The target was a DUF3489 domain-containing protein from Hyphomicrobiales.

Target sequence: MRSVESKAERVAAAKTPVKVDEPRAERVTKQERVLTLLSRTDGASIEEMMQATDWQQHSVRGFLAGTVKRKLGFLLTSLKLDDGVRRYRIETRRAR

Starting nanobody, numbered sequentially along the chain: QVQLQESGGGLVQAGGSLRLSCAASGGSLNLNTMGWFRQAPGKEREFVAASIKSYSFNYYADSVRGRFTISRDNAKNTVYLEMNSLKPEDTAVYYCAARDTESGSLFDEEKYDFWGQGTQVTVSS

The predicted pose of the binder on its target:
Amino acid sequence: MRSVESKAERVAAAKTPVKVDEPRAERVTKQERVLTLLSRTDGASIEEMMQATDWQQHSVRGFLAGTVKRKLGFLLTSLKLDDGVRRYRIETRRAR
Amino acid sequence: QVQLQESGGGLVQAGGSLRLSCAASGGSLNLNTMGWFRQAPGKEREFVAASIKSYSFNYYADSVRGRFTISRDNAKNTVYLEMNSLKPEDTAVYYCAARDTESGSLFDEEKYDFWGQGTQVTVSS
């Protein structure tokens, strides 16, 4: 069973061996939601990714840089639409 | 060592469906990334789809998105490719590929450690 997302209270309770450690499962679900949004033709804005995960902006941006681009090797592109909102999308071309 | 065995290829009419299977055996099996590549006559092998277990995430080449579905059965160490609305341009040898890690580009053949022998899919018009 894997570690939970850290907060002071969660760390203080970490002694409990866990049938109820679903924070890793929840984290995987939230990560999958972001990856799915990024796979859409229209991609997703930072705000949409925050809403899908309940993450703060710095956590979304950290996931894009650390996991999506660096770990998984996806090329992300972005485009600013007419409404001024920037959308991010996984590019299907090979990232090197 | 790990071996991948594809099955389910064959001849099908345009618009038809096929389901490919790739069973992994041997070794210590923790295949986090499993996927499919294909090679048409006279062309380079190209990425089709992959499944990353750690993220419960599947990704598809644009040419097959909406028509093909990758899935896996972790209890059987098997990955599937359901191919619907098949077109003559889908004709190719389809290869299963796998690696232990989620890390690395899905599109780079050299990032996959294990490969099947391939199964022929032929779509007639």

All structures and binding effects were model predictions, which experiments might not reproduce.

The first design changed the binder's tyrosine 55 to leucine, phenylalanine 57 to tryptophan and aspartate 108 to asparagine. Tyr55 had nestled among target Gln31, Leu35, Thr67 and Leu72, Phe57 had touched target Leu35 and Phe74, and Asp108 had formed a salt bridge with target Arg94. Once these substitutions were made, the nanobody was predicted to bind far more loosely. No reliable complex emerged to show which was responsible, and the starting sequence remained the current lead.

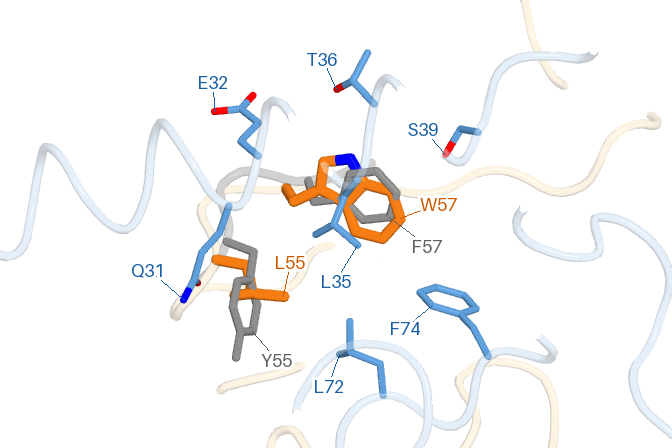
Tyrosine 55 to leucine and phenylalanine 57 to tryptophan near target Leu35 and Phe74, with old side chains gray, new ones orange and target residues blue. Dashes in these pictures mark polar contacts in a single prediction; the text counts only contacts that most of the models share.

The next design changed phenylalanine 57 to leucine, tyrosine 59 to threonine and aspartate 108 to glutamate. Tyr59 had rested against target Ser39, Phe74 and Ile90. In their presence, modelled binding appeared greatly diminished. The binder could not be placed with confidence, possibly because two aromatic rings had been taken from around target Phe74.

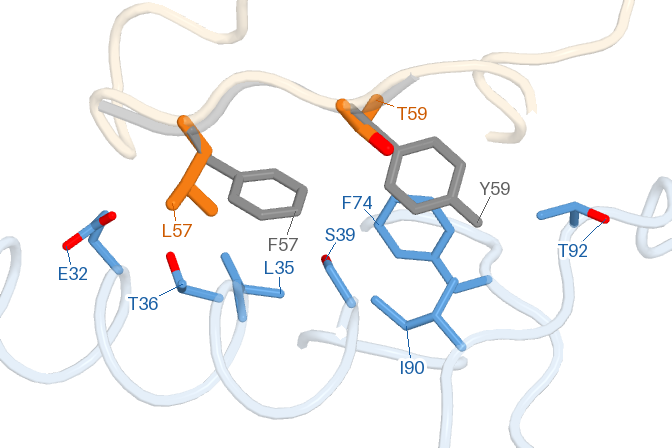
Phenylalanine 57 to leucine and tyrosine 59 to threonine, overlaid on the earlier pose near target Phe74 and Ile90.

In CDR3, glutamate 102 to aspartate was combined with serine 105 to asparagine and phenylalanine 107 to valine. Glu102 had paired with target Lys71 and touched Leu72, Ser105 had grazed target Leu72, Gly73 and Ala95, and Phe107 had covered target Phe74 and Thr92 through Arg94. Predicted binding went up, and this design became the current lead. Asp102 kept the salt bridge, Val107 touched only target Arg94, and Tyr55 gained a hydrogen bond to target Lys71. Asn105 hydrogen-bonded to the target backbone at Leu72 and Gly73 and lay against Phe74, a plausible but unisolated source of the gain.

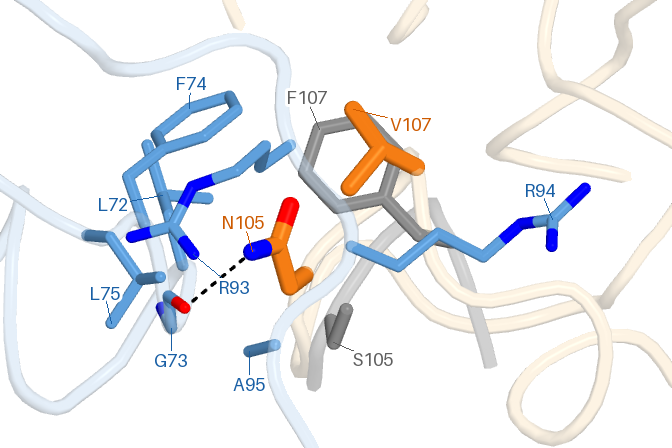
Phenylalanine 107 to valine and serine 105 to asparagine near target Gly73, Phe74 and Arg94.

Serine 56 to glycine, aspartate 102 to tryptophan and asparagine 105 to leucine followed. Ser56 had only brushed target Glu32, whereas the other two made the polar contacts just described. This design was expected to bind far less avidly than the current lead. Its position on the target was uncertain, though replacing two polar side chains with hydrophobic ones probably cost useful interactions.

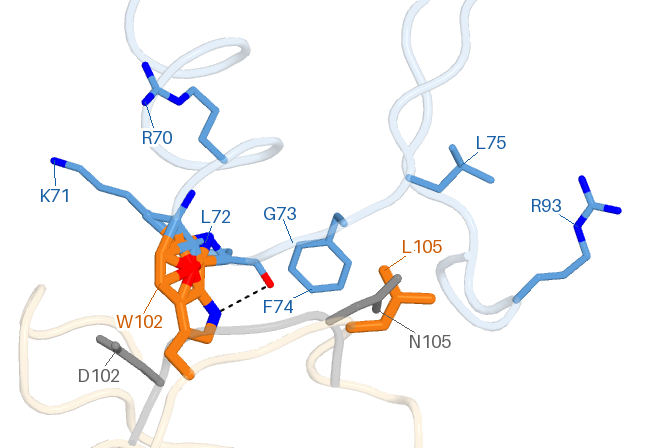
Asparagine 105 to leucine and aspartate 102 to tryptophan near target Lys71 and Gly73.

Another design changed glycine 104 to tyrosine and leucine 106 to isoleucine. Gly104 had shared a backbone hydrogen bond with target Lys71, and Leu106 had leaned on target Phe74. The prediction was for much worse binding. Both contacts survived, but Tyr55 lost its hydrogen bond to target Lys71 and Asn105 its contact with target Phe74. Added bulk at 104 or branching near the backbone at 106 may have distorted the loop.

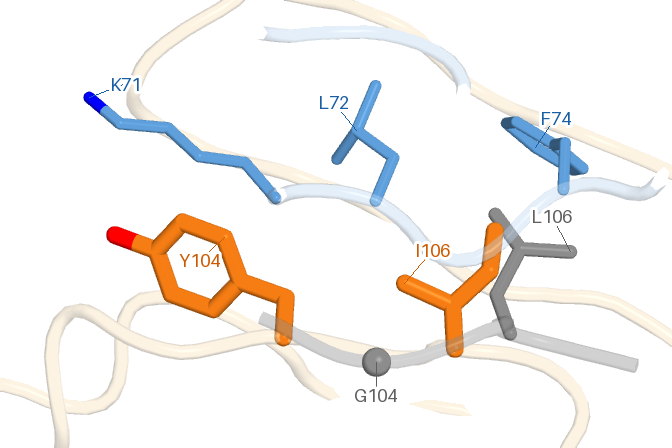
Glycine 104 to tyrosine and leucine 106 to isoleucine near target Lys71 and Phe74.

Serine 103 to glutamate was then paired with leucine 106 to proline. Ser103 had scarcely reached target Lys71, while Leu106 lay on target Phe74. This design showed improved binding in the model and became the current lead. Glu103 settled against target Lys71, Pro106 still touched target Phe74, and Tyr59 exchanged packing against target Thr92 for a hydrogen bond to its backbone. Either an acid beside the lysine or a stiffer loop could have helped.

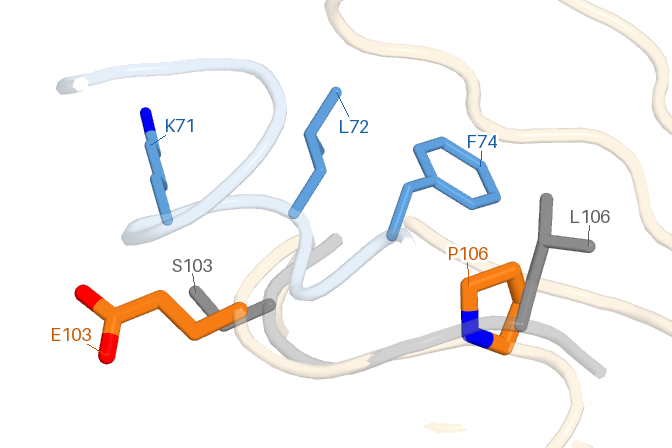
Leucine 106 to proline and serine 103 to glutamate near target Lys71 and Phe74.

In CDR2, serine 54 to aspartate accompanied tyrosine 55 to tryptophan. Ser54 had skimmed target Val28, while Tyr55 occupied the site between target Leu35 and Leu72. With both in place, the binder was computed to hold the target far more loosely. No dependable pose resulted; the indole may have been too large for the site, although the aspartate could also have contributed.

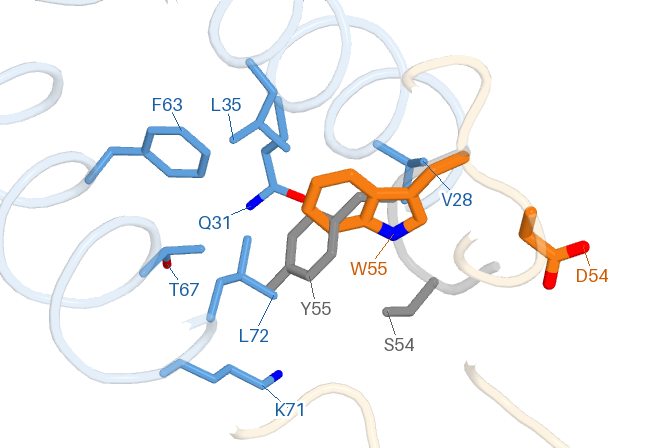
Tyrosine 55 to tryptophan and serine 54 to aspartate, overlaid on the earlier pose near target Val28, Leu35 and Leu72.

The next design combined serine 56 to histidine, glycine 104 to threonine and asparagine 105 to leucine. Ser56 had lain just within reach of target Val28 and Glu32, and the other two had bonded to the target backbone from Lys71 to Gly73. Predicted binding appeared sharply diminished. His56 met target Glu32 and Thr104 kept its backbone bond, but Leu105 merely rested on target Leu72 and Gly73, and Tyr59 lost a hydrogen bond to target Thr92. The new packing apparently did not repay the lost hydrogen bonds.

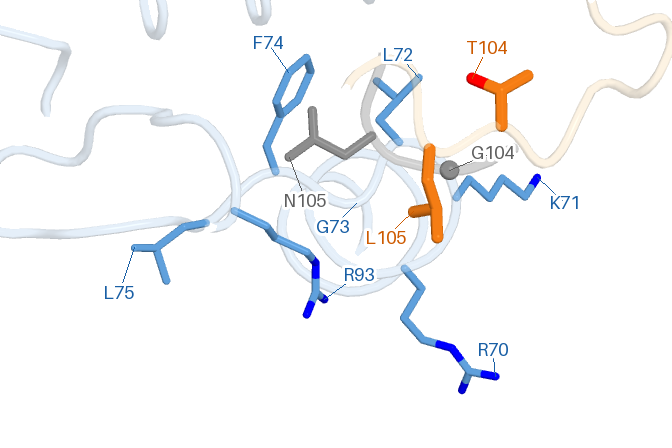
Asparagine 105 to leucine and glycine 104 to threonine near target Lys71, Leu72 and Gly73.

Asparagine 105 to aspartate was tested with glutamate 109 to lysine. Asn105 had hydrogen-bonded to target Gly73, and Glu109 had made marginal contact with target Arg94. Computed binding went down relative to the current lead. Asp105 gained a salt bridge with target Arg94 but lost the Gly73 bond, perhaps because a carboxylate cannot donate a hydrogen bond as an amide does. Lys109 found no stable partner, and its charge may have suited this arginine-rich region poorly.

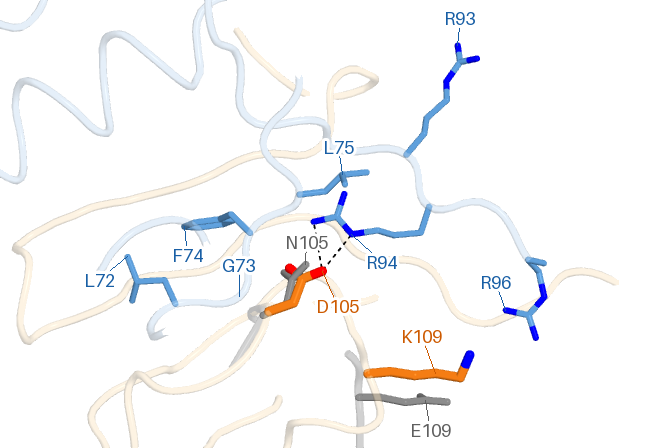
Asparagine 105 to aspartate and glutamate 109 to lysine near target Gly73 and Arg94.

Serine 56 to threonine came with tyrosine 59 to phenylalanine. Ser56 was peripheral, whereas Tyr59 had touched target Phe74 and Ile90 and hydrogen-bonded to Thr92. The design was predicted to bind much less avidly than the current lead. It gave no trustworthy complex. Loss of the tyrosine hydroxyl was a likely cause, but the threonine could not be excluded.

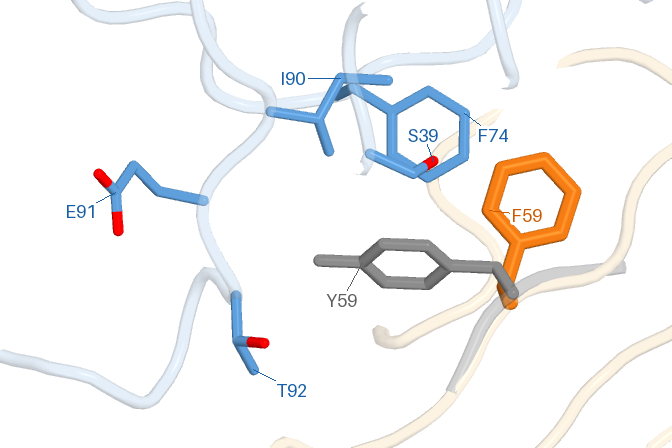
Tyrosine 59 to phenylalanine, overlaid on the earlier pose near target Phe74, Ile90 and Thr92.

Phenylalanine 57 to aspartate and tyrosine 59 to histidine replaced two rings that had contacted target Phe74. Here the model indicated far worse binding. The pose was unresolved, but burying a charge against target Leu35 and Phe74 would probably be costly, and histidine has less reach than tyrosine.

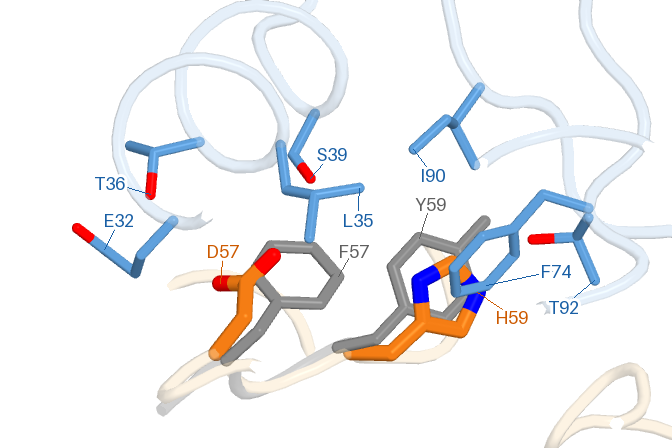
Tyrosine 59 to histidine and phenylalanine 57 to aspartate, overlaid on the earlier pose near target Leu35, Phe74 and Ile90.

Another design changed phenylalanine 57 to leucine, aspartate 102 to tyrosine and valine 107 to alanine. Their target partners had been Leu35 and Phe74 for the first, Lys71 for the second and Arg94 for the third. It showed greatly reduced predicted binding. No binding mode was established, and either the lost ring or the lost salt bridge might explain the result.

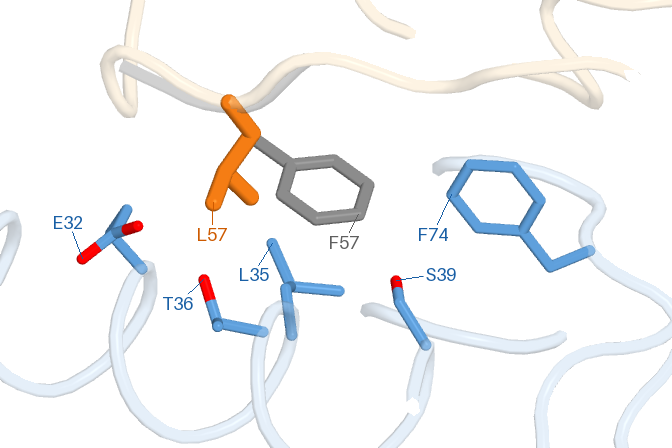
Phenylalanine 57 to leucine, overlaid on the earlier pose near target Leu35 and Phe74.

Valine 107 to leucine was next joined by aspartate 108 to arginine. Val107 had touched target Arg94, and Asp108 had paired with target Arg93. Once both were introduced, the nanobody was predicted to bind about as before, and the current lead was retained. Leu107 reached target Phe74 and Thr92, while Arg108 made no lasting contact. Tyr59 lost its bond to the target Thr92 backbone, and Asn105 its contact with target Phe74. Gains and losses may have cancelled, or the salt bridge may have mattered little.

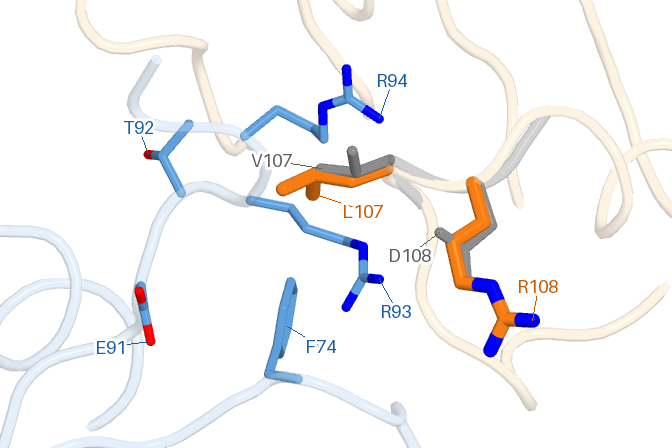
Valine 107 to leucine and aspartate 108 to arginine near target Phe74, Thr92 and Arg93.

Proline 106 to leucine and valine 107 to alanine altered residues lying against target Phe74 and Arg94, respectively. In their presence, modelled binding appeared enhanced, and the design became the current lead. Leu106 still touched target Phe74, and Ala107 met target Thr92. Tyr59 now rested on that threonine and hydrogen-bonded instead to the backbone of target Ile90. However, Asn105 lost its backbone bond with target Leu72, and binder Asp62 approached the like-charged target Glu91, so the contacts did not clearly explain the gain.

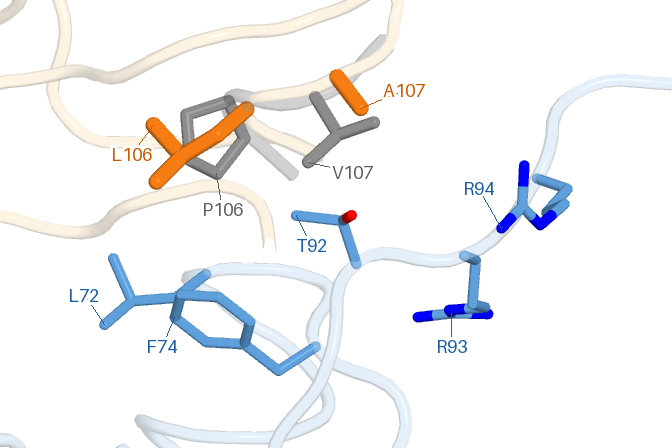
Valine 107 to alanine and proline 106 to leucine near target Phe74, Thr92 and Arg94.

Serine 54 to arginine and serine 56 to tryptophan enlarged two residues that had grazed target Val28. Predicted binding fell relative to the current lead. Trp56 lay against target Ala25 and Val28, but Arg54 sat near target Arg24 and Lys71, where repulsion may have outweighed the added packing.

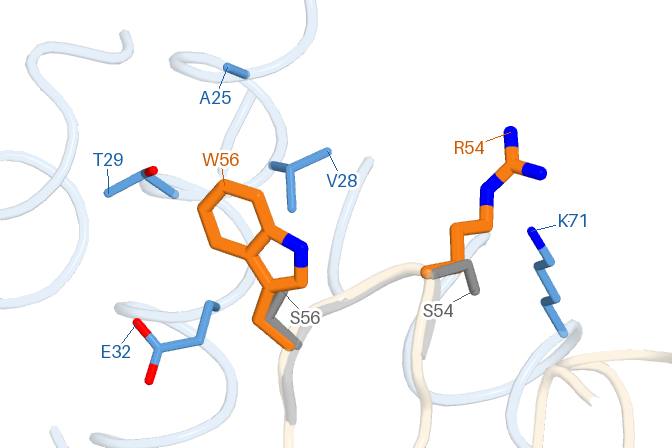
Serine 56 to tryptophan and serine 54 to arginine near target Ala25, Val28 and Lys71.

Tyrosine 59 to tryptophan was combined with asparagine 105 to tyrosine. Tyr59 had contacted target Ser39, Phe74, Ile90 and Thr92, and Asn105 by then bonded to the backbone of target Arg93. This design was expected to bind less avidly than the current lead. Trp59 also reached target Glu91 and hydrogen-bonded to Thr92 rather than Ile90. Tyr105 kept its bond and added packing, while Ala107 lost touch with target Thr92. The broader contacts did not account for the decline, though crowding was possible.

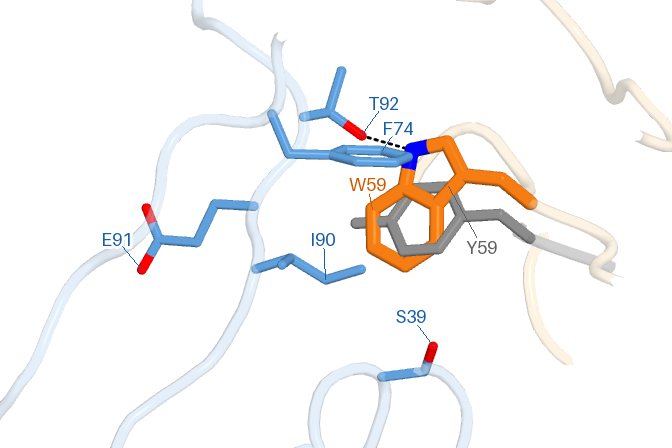
Tyrosine 59 to tryptophan near target Phe74, Ile90 and Thr92.

The best design overall carried glutamate 102 to aspartate, serine 103 to glutamate, serine 105 to asparagine and phenylalanine 107 to alanine. It had a confidently modelled interface and was predicted to bind far better than the starting nanobody.

Final sequence: QVQLQESGGGLVQAGGSLRLSCAASGGSLNLNTMGWFRQAPGKEREFVAASIKSYSFNYYADSVRGRFTISRDNAKNTVYLEMNSLKPEDTAVYYCAARDTDEGNLADEEKYDFWGQGTQVTVSS

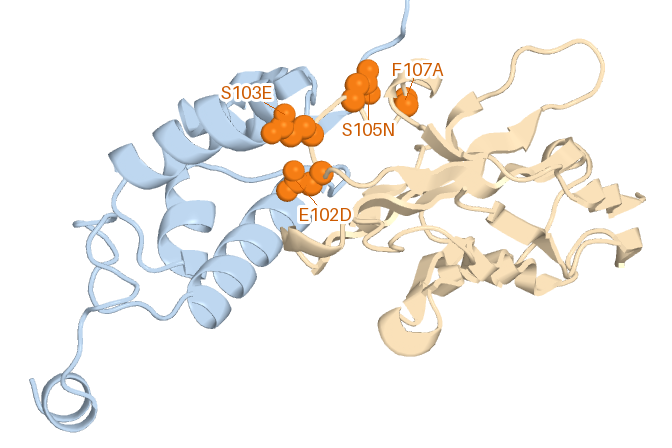
The final complex, with the target pale blue, the binder pale orange and side chains differing from the start as orange spheres.

The predictions favored keeping three aromatic residues in CDR2: Tyr55 against target Leu35 and Leu72, Phe57 against target Leu35 and Phe74, and Tyr59 against target Phe74 and Ile90 with its hydroxyl available for bonding. Every design altering them fared worse, although none changed just one position. In CDR3 they favored acidic residues at 102 and 103 beside target Lys71, glycine at 104, asparagine at 105 to engage the target backbone, and a nonpolar residue at 106 on target Phe74. Alanine sufficed at 107. They disfavored designs that resized the aromatic residues, placed positive charge near target Arg24 and Lys71, or put bulky or hydrophobic side chains at binder positions 102, 104 and 105.